# Antibody Fv design against a Veillonella VRR-NUC domain-containing protein

Target sequence: MIEKDIERWLGIQLKKLGCIYMKFVSPGNDGVPDRIVVLPGGSVIFVELKDKKGVLMANQRIQVARLRKQGALVFVITGMVEAKLFVDDMERVIHELSSTRIPGNSHTTNH

Starting Fv, with heavy (H:) and light (L:) chains each numbered sequentially: VH: QVQLQESGAELVRPGASVKLSCKASGYTLYFSFINWVKQRPGQGLEWIGNIDFRDGETNYNQKFKDKATLTVDKSSNTAYIQLSSPTSEDSAVYYCTRLLIFVVYWGQGTTLTVSA VL: DIQLTQSPALMSASPGEKVTMTCSASSSVRYLYWYQQKPRSSPKPWIYLASKLASGVPARFSGSGSGTSYSLTISSMEAEDAATYYCQQLNGYSGTFGGGTKLELK

A model of the two together, with the target as the first chain:
């Protein structure tokens, strides 16, 4: 499976979770992460996709390090197996961040 | 639902190296940062450092950089903290925490006692 | 190196009182967290990202703030809220804690 297929699949899944999934392009700053992901609630992460072997090129390492130094979260995802794991983790995170209290019982006959 | 299980209580002599573990069951730690936190009896929380479970990259609180070594074993889904040359100042509860993107999970803590 | 200062270090409140405690950072922080800790227990996640209540946290709790100034508020104190509360700035590369605010039932 090529990187383009993984990117498309990941975008569909993250959008289903209520995320904004956008290509990230910064002219003159080669090696920036491929994608910006905005979670429900407005928090932002960066994602770099790799097809098989998660080796960052030198310019990518520089840009990732700059973002991380500013406190941004940058995730490197290599291949479809990691992409599926990432979606599972994102679903768990989004669920926890949207939870605010113990769920109520819709049946109130005895309380 | 993530459960972090830390190794059991340890009693060690001064100078004897000690290694504490933190294991997740049911979920991979692959996209997680594992943090280690120290709390002495009756004291506050001190951040020791963390490790990126995916690539093993570490960040240390400067106070602990010569005391603690953080490692991971991906095959066992386990993170470790090794404390060098323990003294009585190292007697504390040690927590592992998992940062999964923006959500944090805590282990139950491991009590380390360093005694003569 | 970001330093977090919690104020007050110790406070008391009667049932029903509004409680507010603060966490001040030496420089702007991006992700701020609150934890509740009771004696002989591990800290529990309480508030994520300055304002998002963790699962199971009562609605009387709220968090606010940005940059260098953050607060945790209890709209109406209950006995079970007596605990020590810690703030933490936490990301993939650092995780500084504040010194804690011990909240006692008056």
């Amino acid at each position: 499976m090529i990187e383009k297929d993984i990117e498309r699949w990941l975008g569909i899944q993250l959008k289903k979770l209520g995320c904004i999934y956008m290509k990230f392009v910064s002219p003159g700053n080669d090696g920036v992460p491929d994608r910006i992901v905005v979670l429900p609630g407005g928090s932002v992460i960066f994602v770099e996709l790799k097809d098989k072997k998660g080796v960052l090129m030198a310019n990518q390492r520089i840009q990732v390090a700059r973002l991380r130094k500013q406190g941004a979260l940058v995730f490197v995802i290599t291949g479809m197996v990691e992409a599926k794991l990432f979606v599972d983790d994102m679903e768990r995170v989004i669920h926890e961040l949207s939870s605010t209290r113990i769920p109520g019982n819709s049946h109130t006959t005895n309380h | 639902q993530v459960q972090l299980q830390e190794s059991g209580a340890e009693l060690v002599r001064p100078g004897a190296s000690v290694k504490l573990s933190c294991k997740a069951s049911g979920y991979t730690l692959y996209f997680s940062f594992i943090n280690w936190v120290k709390q002495r009896p009756g004291q506050g929380l001190e951040w020791i450092g963390n490790i990126d479970f995916r690539d093993g990259e570490t960040n240390y609180n400067q106070k602990f950089k010569d005391k603690a070594t953080l490692t991971v074993d991906k095959s066992s889904n386990t993170a470790y903290i090794q404390l060098s040359s323990p003294t009585s100042e190292d007697s504390a509860v040690y927590y592992c925490t998992r940062l999964l993107i923006f959500v944090v999970y805590w282990g139950q803590g491991t009590t380390l006692t360093v005694s003569a | 190196d970001i330093q977090l200062t919690q104020s007050p270090a110790l406070m008391s409140a009667s049932p029903g009182e509004k409680v507010t405690m603060t966490c001040s950072a030496s420089s702007s922080v991006r992700y701020l967290y609150w934890y509740q800790q009771k004696p002989r227990s591990s800290p529990k996640p309480w508030i994520y990202l300055a304002s998002k209540l963790a699962s199971g946290v009562p609605a009387r709790f709220s968090g606010s703030g940005s940059g260098t100034s953050y607060s945790l508020t209890i709209s109406s104190m209950e006995a079970e809220d007596a605990a020590t509360y810690y703030c933490q700035q936490l990301n993939g590369y650092s995780g500084t804690f504040g010194g804690g605010t011990k909240l006692e039932l008056k």

All structures and outcomes here come from computational prediction, not from an assay.

## Step 1: H:T28L and L:Y31F

Our model suggests that H:T28L with L:Y31F greatly hinders recognition of the target. The pose shifts, and H:28 in CDR-H1 trades L85 for a faint contact with E91 (unprefixed residues are the target's). L:31 in CDR-L1 moves from the edge of V44 and G71–L73 to E82, while framework residue L:Y48 loses L97. The whole interface seems disturbed, though neither mutation can be singled out.

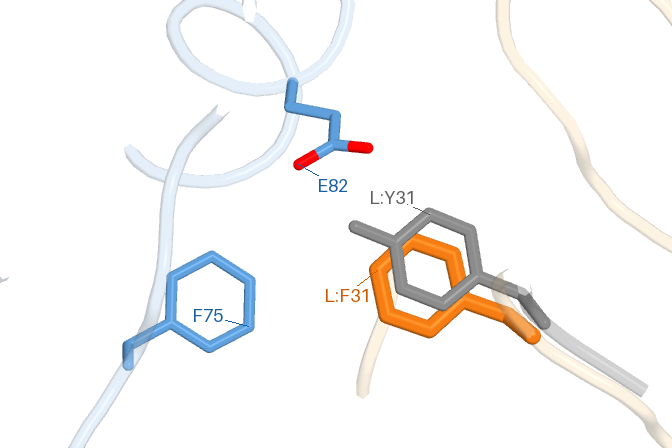
L:Y31F near F75 and E82, with the old binder laid onto the new pose (old side chain gray, new orange, target residues blue). These views use one predicted model apiece and draw its polar contacts as dashes; the text counts only contacts that most of the models share.

## Step 2: H:Y105V and L:S55Y

H:Y105V with L:S55Y makes predicted binding weaker. In CDR-H3, H:105 loses its light touch on R92. In CDR-L2, the larger L:Y55 rests against I102 instead of grazing E96 and S99. These peripheral changes do not readily explain the decline.

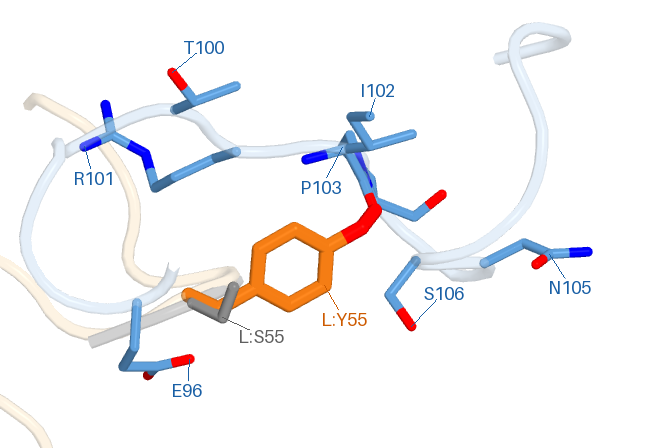
L:S55Y with target residues including E96, T100, R101 and I102.

## Step 3: H:R54F and H:V103T

With H:R54F and H:V103T, computed binding goes down sharply. H:R54 in CDR-H2 forms a salt bridge with E82 and hydrogen bonds to T78 and the V76 backbone, none of which phenylalanine can supply. H:V103 in CDR-H3 lies against V93, E96 and L97, whereas the polar threonine hydrogen-bonds to D89 in a different pose. Either loss could unseat the Fv.

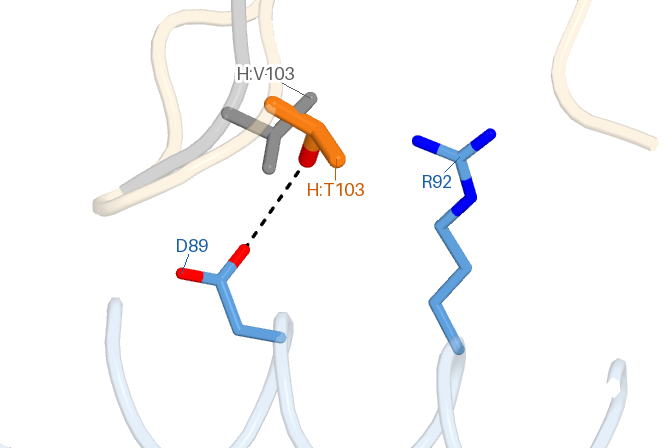
H:V103T near D89 and R92, with the old binder laid onto the new pose.

## Step 4: H:F102W and H:Y105N

Given H:F102W and H:Y105N, the Fv is predicted to bind far worse. H:F102 in CDR-H3 sits on the strand residues L39, S43, I45 and L73. Tryptophan keeps L39 and L73 but exchanges the others for V93, so it may be too bulky. The pose shifts, H:V103 loses L97, and H:N105 has no lasting target contact.

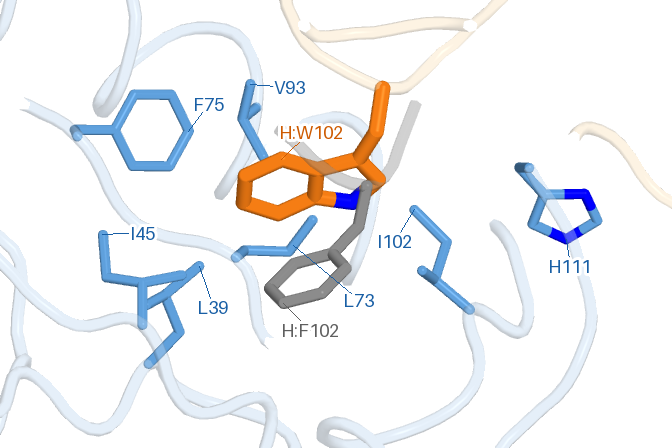
H:F102W with target residues including L39, I45, L73 and V93.

## Step 5: H:Y105H and L:N91T

Against the best design so far, the H:Y105H and L:N91T variant ranks lower for predicted binding. Histidine exchanges the slight R92 contact for a hydrogen bond to E96, L:91 in CDR-L3 still only brushes G71, and the pose shifts. H:Y105 may support the CDR-H3 conformation, although it is never mutated alone.

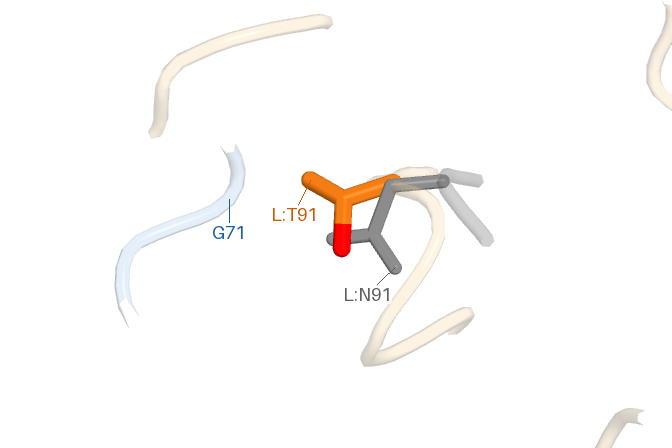
L:N91T beside G71.

## Step 6: H:V103A and L:Y48P

The pairing of H:V103A and L:Y48P is computed to be strongly unfavorable. No reliable pose emerges. Both original residues lean on L97, and H:V103 also covers V93 and E96. Alanine offers less nonpolar surface to this helix, while proline removes an aromatic ring and may distort the framework.

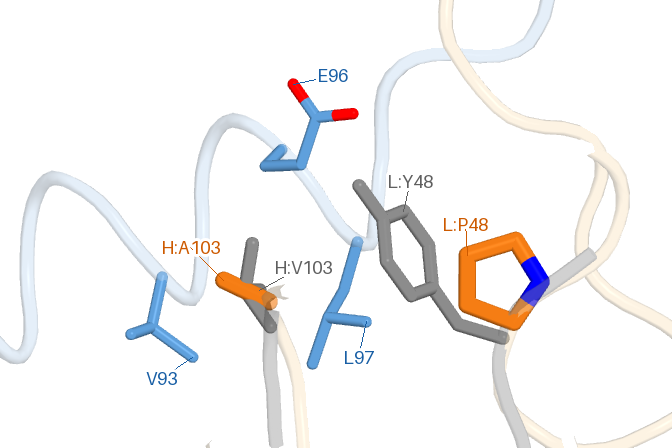
H:V103A and L:Y48P near V93, E96 and L97, with the variant laid onto the earlier design's pose.

## Step 7: H:Y30D, L:Y31L and L:G92T

Our model suggests that H:Y30D, L:Y31L and L:G92T together severely hinder recognition. Again, the Fv cannot be placed with confidence. H:Y30 in CDR-H1 lies against E82 and hydrogen-bonds to it, and aspartate could repel that carboxylate. The two light-chain positions have only marginal contacts beforehand, including L73, but may also contribute.

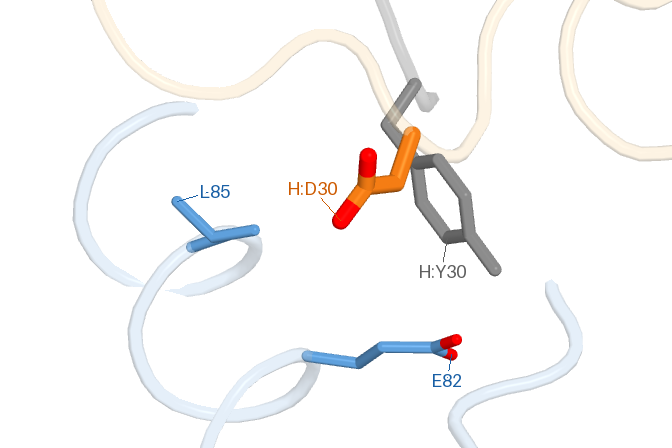
H:Y30D near E82 and L85, with the variant laid onto the earlier design's pose.

## Step 8: H:Y30K and L:Y93W

H:Y30K with L:Y93W weakens modelled binding. Lysine replaces the hydrogen bond to E82 with a salt bridge. In CDR-L3, tryptophan spans R68 and K69 but lacks the hydrogen bond from L:Y93 to R68. H:Y27 gains a hydrogen bond to R92 and H:D55 a salt bridge with R68, so added polar contacts do not guarantee a better prediction.

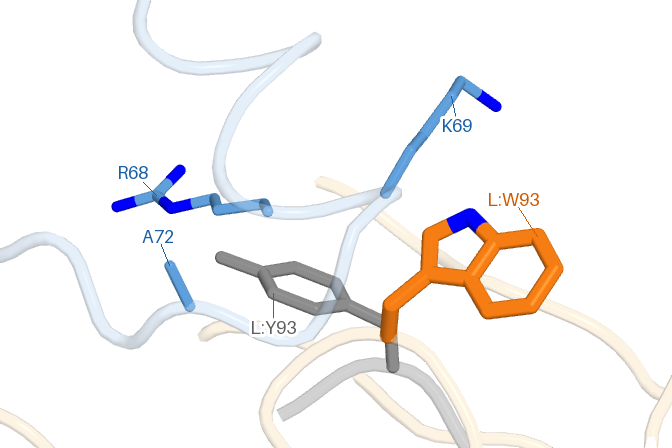
L:Y93W with R68, K69 and A72.

## Step 9: H:F33Y and H:D52Y

With H:F33Y and H:D52Y, predicted binding goes up. H:33 in CDR-H1, previously without a stable contact, now just reaches R68 and L73. H:52 in CDR-H2 goes from skimming R68 to resting on F75. An aromatic ring plausibly suits this nonpolar strand residue better than a carboxylate, though the two contributions are not separated. Both mutations are carried forward.

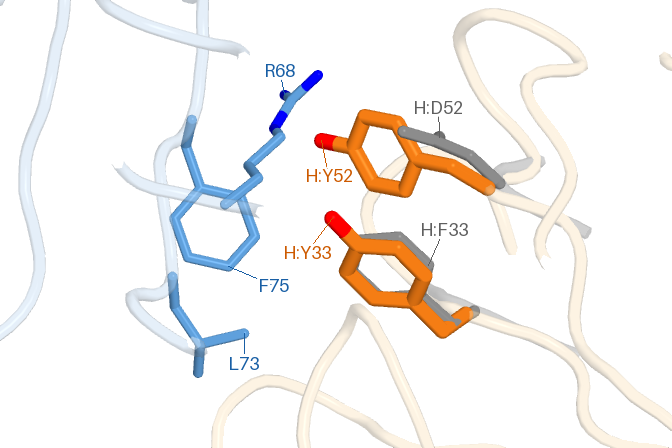
H:D52Y and H:F33Y with R68, L73 and F75.

## Step 10: L:R30N and L:G92S

Given L:R30N and L:G92S, the Fv is expected to bind about as well as the best design so far. L:30 in CDR-L1, previously unengaged, hydrogen-bonds to the Q70 backbone. L:92 in CDR-L3, once only skirting L73, bonds to the backbone of R68 and A72. L:Y93 loses its packing against R68, perhaps offsetting these gains. The pair is not adopted at this step.

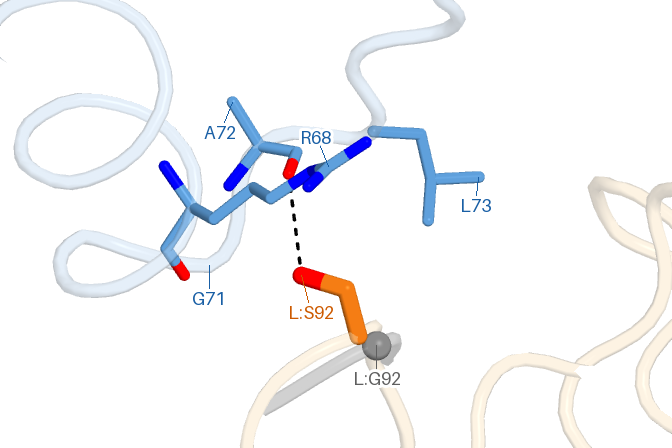
L:G92S with R68, G71, A72 and L73.

## Step 11: H:R54Q, L:R30N and L:G92S

The variant with H:R54Q, L:R30N and L:G92S ranks higher for predicted binding than the best design so far. All three are carried forward. Glutamine keeps the V76 backbone hydrogen bond while giving up T78 and E82. L:N30 bonds to the G71 backbone, and L:S92 to that of R68 and A72. H:Y33, H:Y52 and H:D55 gain contacts with R68 as H:E57 and L:Y93 lose theirs.

Comparison with step 10 points to H:R54Q as the source of the gain, at least alongside the light-chain pair. A shorter, neutral hydrogen-bond donor may let CDR-H2 settle better around R68.

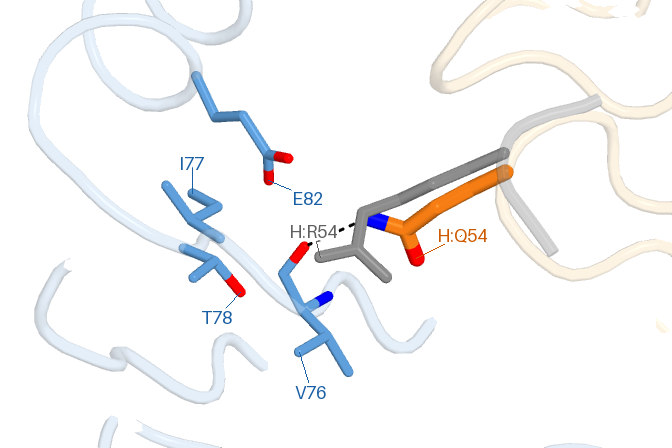
H:R54Q with V76, I77, T78 and E82.

## Step 12: H:F31R and H:Q54F

The model rates H:F31R with H:Q54F as highly unfavorable. H:F31 in CDR-H1 nestles among F75, I77, E82, L85 and F86. Arginine keeps I77 and adds an E82 salt bridge and a V76 backbone hydrogen bond, but abandons the other hydrophobic residues. H:F54 loses its bond to V76 and merely grazes E82, and H:T28 leaves L85. As in step 3, H:54 may need a donor.

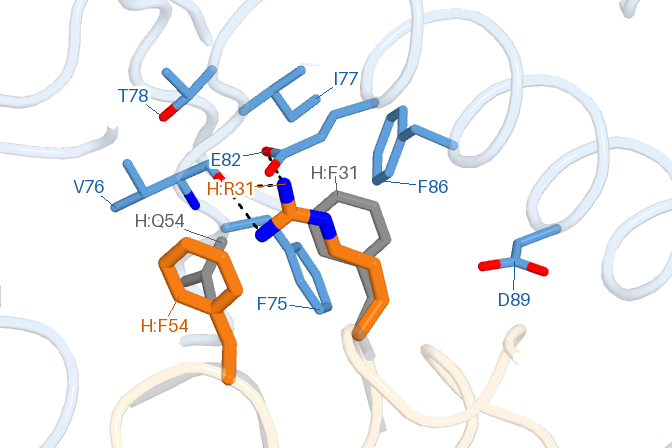
H:F31R and H:Q54F with target residues including F75, V76, I77, E82 and F86.

## Step 13: H:Y30F, H:D55Y and L:N91S

Our model suggests that H:Y30F, H:D55Y and L:N91S together hinder recognition. H:F30 stays against E82 but has no hydroxyl to bond with it. In CDR-H2, H:55 swaps its R68 salt bridge for a glancing contact with V76, and L:91 loosens its hold on G71. H:Y33 and H:Y52 both leave R68, and H:Y52 also leaves F75. New contacts, including H:E57 with R68, apparently fail to compensate.

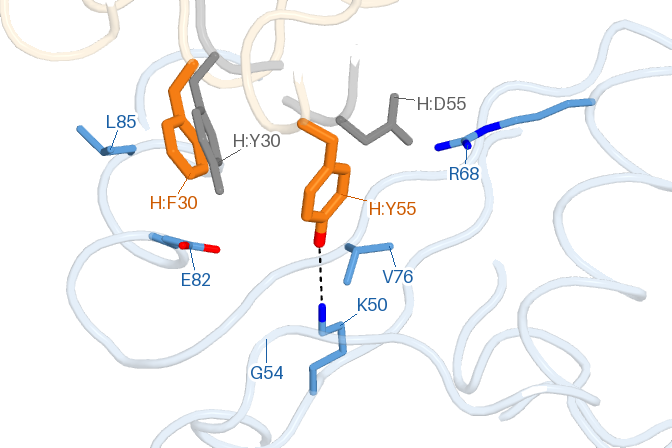
H:Y30F and H:D55Y with target residues including R68, V76, E82 and L85.

## Step 14: L:Y31Q and L:Y93R

L:Y31Q with L:Y93R makes little difference to predicted binding, and neither is retained. L:31 stays marginal, touching G71 but no longer V44. L:R93 keeps the K69 contact and adds a hydrogen bond to its backbone. L:S92 gains a bond to the G71 backbone, while H:Y33 loses its bond to R68. This edge of the interface appears tolerant.

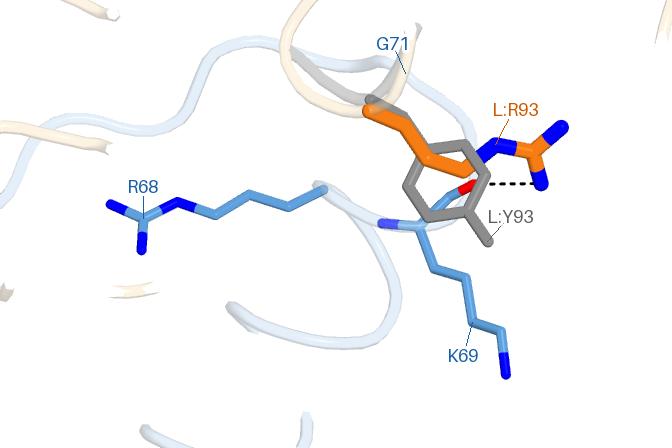
L:Y93R with R68, K69 and G71.

## Step 15: H:Y52N, L:L53P and L:Y93V

With H:Y52N, L:L53P and L:Y93V, computed binding stays roughly level, and the mutations are not kept. H:N52 loses F75 and scarcely reaches R68. L:53 in CDR-L2 moves from the fringe of T100 onto R101, and L:V93 preserves the K69 contact. New contacts from H:Y27 to R92 and L:S55 to E96 may compensate, or H:Y52 may matter less than step 9 implies.

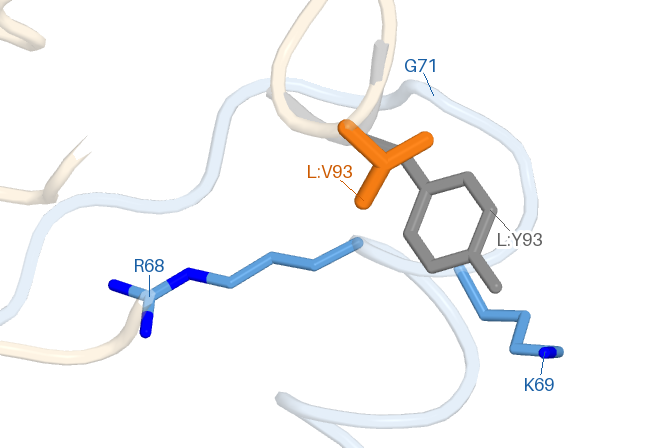
L:Y93V with R68, K69 and G71.

## What the target wants from a binder

The best design is that of step 11, carrying H:F33Y, H:D52Y, H:R54Q, L:R30N and L:G92S. Its modelled interface is confident, and its predicted binding is far better than at the start.

Final sequence: VH: QVQLQESGAELVRPGASVKLSCKASGYTLYFSYINWVKQRPGQGLEWIGNIYFQDGETNYNQKFKDKATLTVDKSSNTAYIQLSSPTSEDSAVYYCTRLLIFVVYWGQGTTLTVSA VL: DIQLTQSPALMSASPGEKVTMTCSASSSVNYLYWYQQKPRSSPKPWIYLASKLASGVPARFSGSGSGTSYSLTISSMEAEDAATYYCQQLNSYSGTFGGGTKLELK

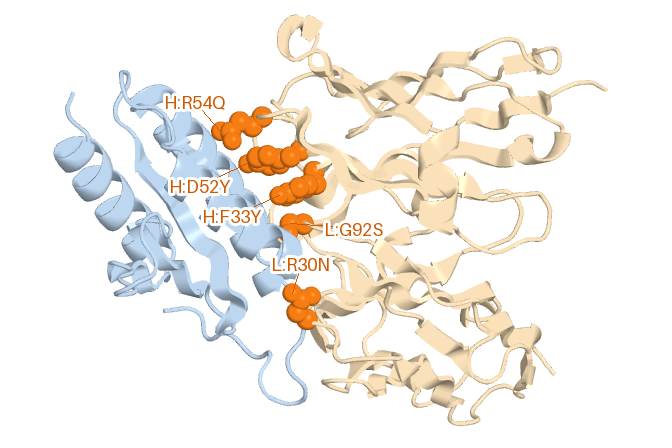
The final complex, with the target pale blue, the binder pale orange and side chains that differ from the start as orange spheres.

The predictions favor a nonpolar core covering the target's strands and the helix from E82 to L97. Phenylalanine suits H:31, among F75, I77, L85 and F86, and H:102, on L39, I45 and L73. Aliphatic H:L100, H:I101 and H:V103 surround V93, and H:V103 shares L97 with L:Y48.

Around this core, they favor well-placed polar groups: tyrosine at H:30 for E82, glutamine at H:54 for the V76 backbone, and H:Y33 and H:D55 for R68. H:Y52 spans R68 and F75, though it may be replaceable. Small polar residues at L:30 and L:92 reach the backbone between R68 and A72, and L:93 accepts arginine or valine.

The model disfavors variants with a charge at H:31, extra bulk at H:102, a smaller or polar H:103, phenylalanine at H:54, proline at L:48, or replacement of H:Y30 or H:Y105. Each was tried alongside other mutations, so these cautions remain inferences.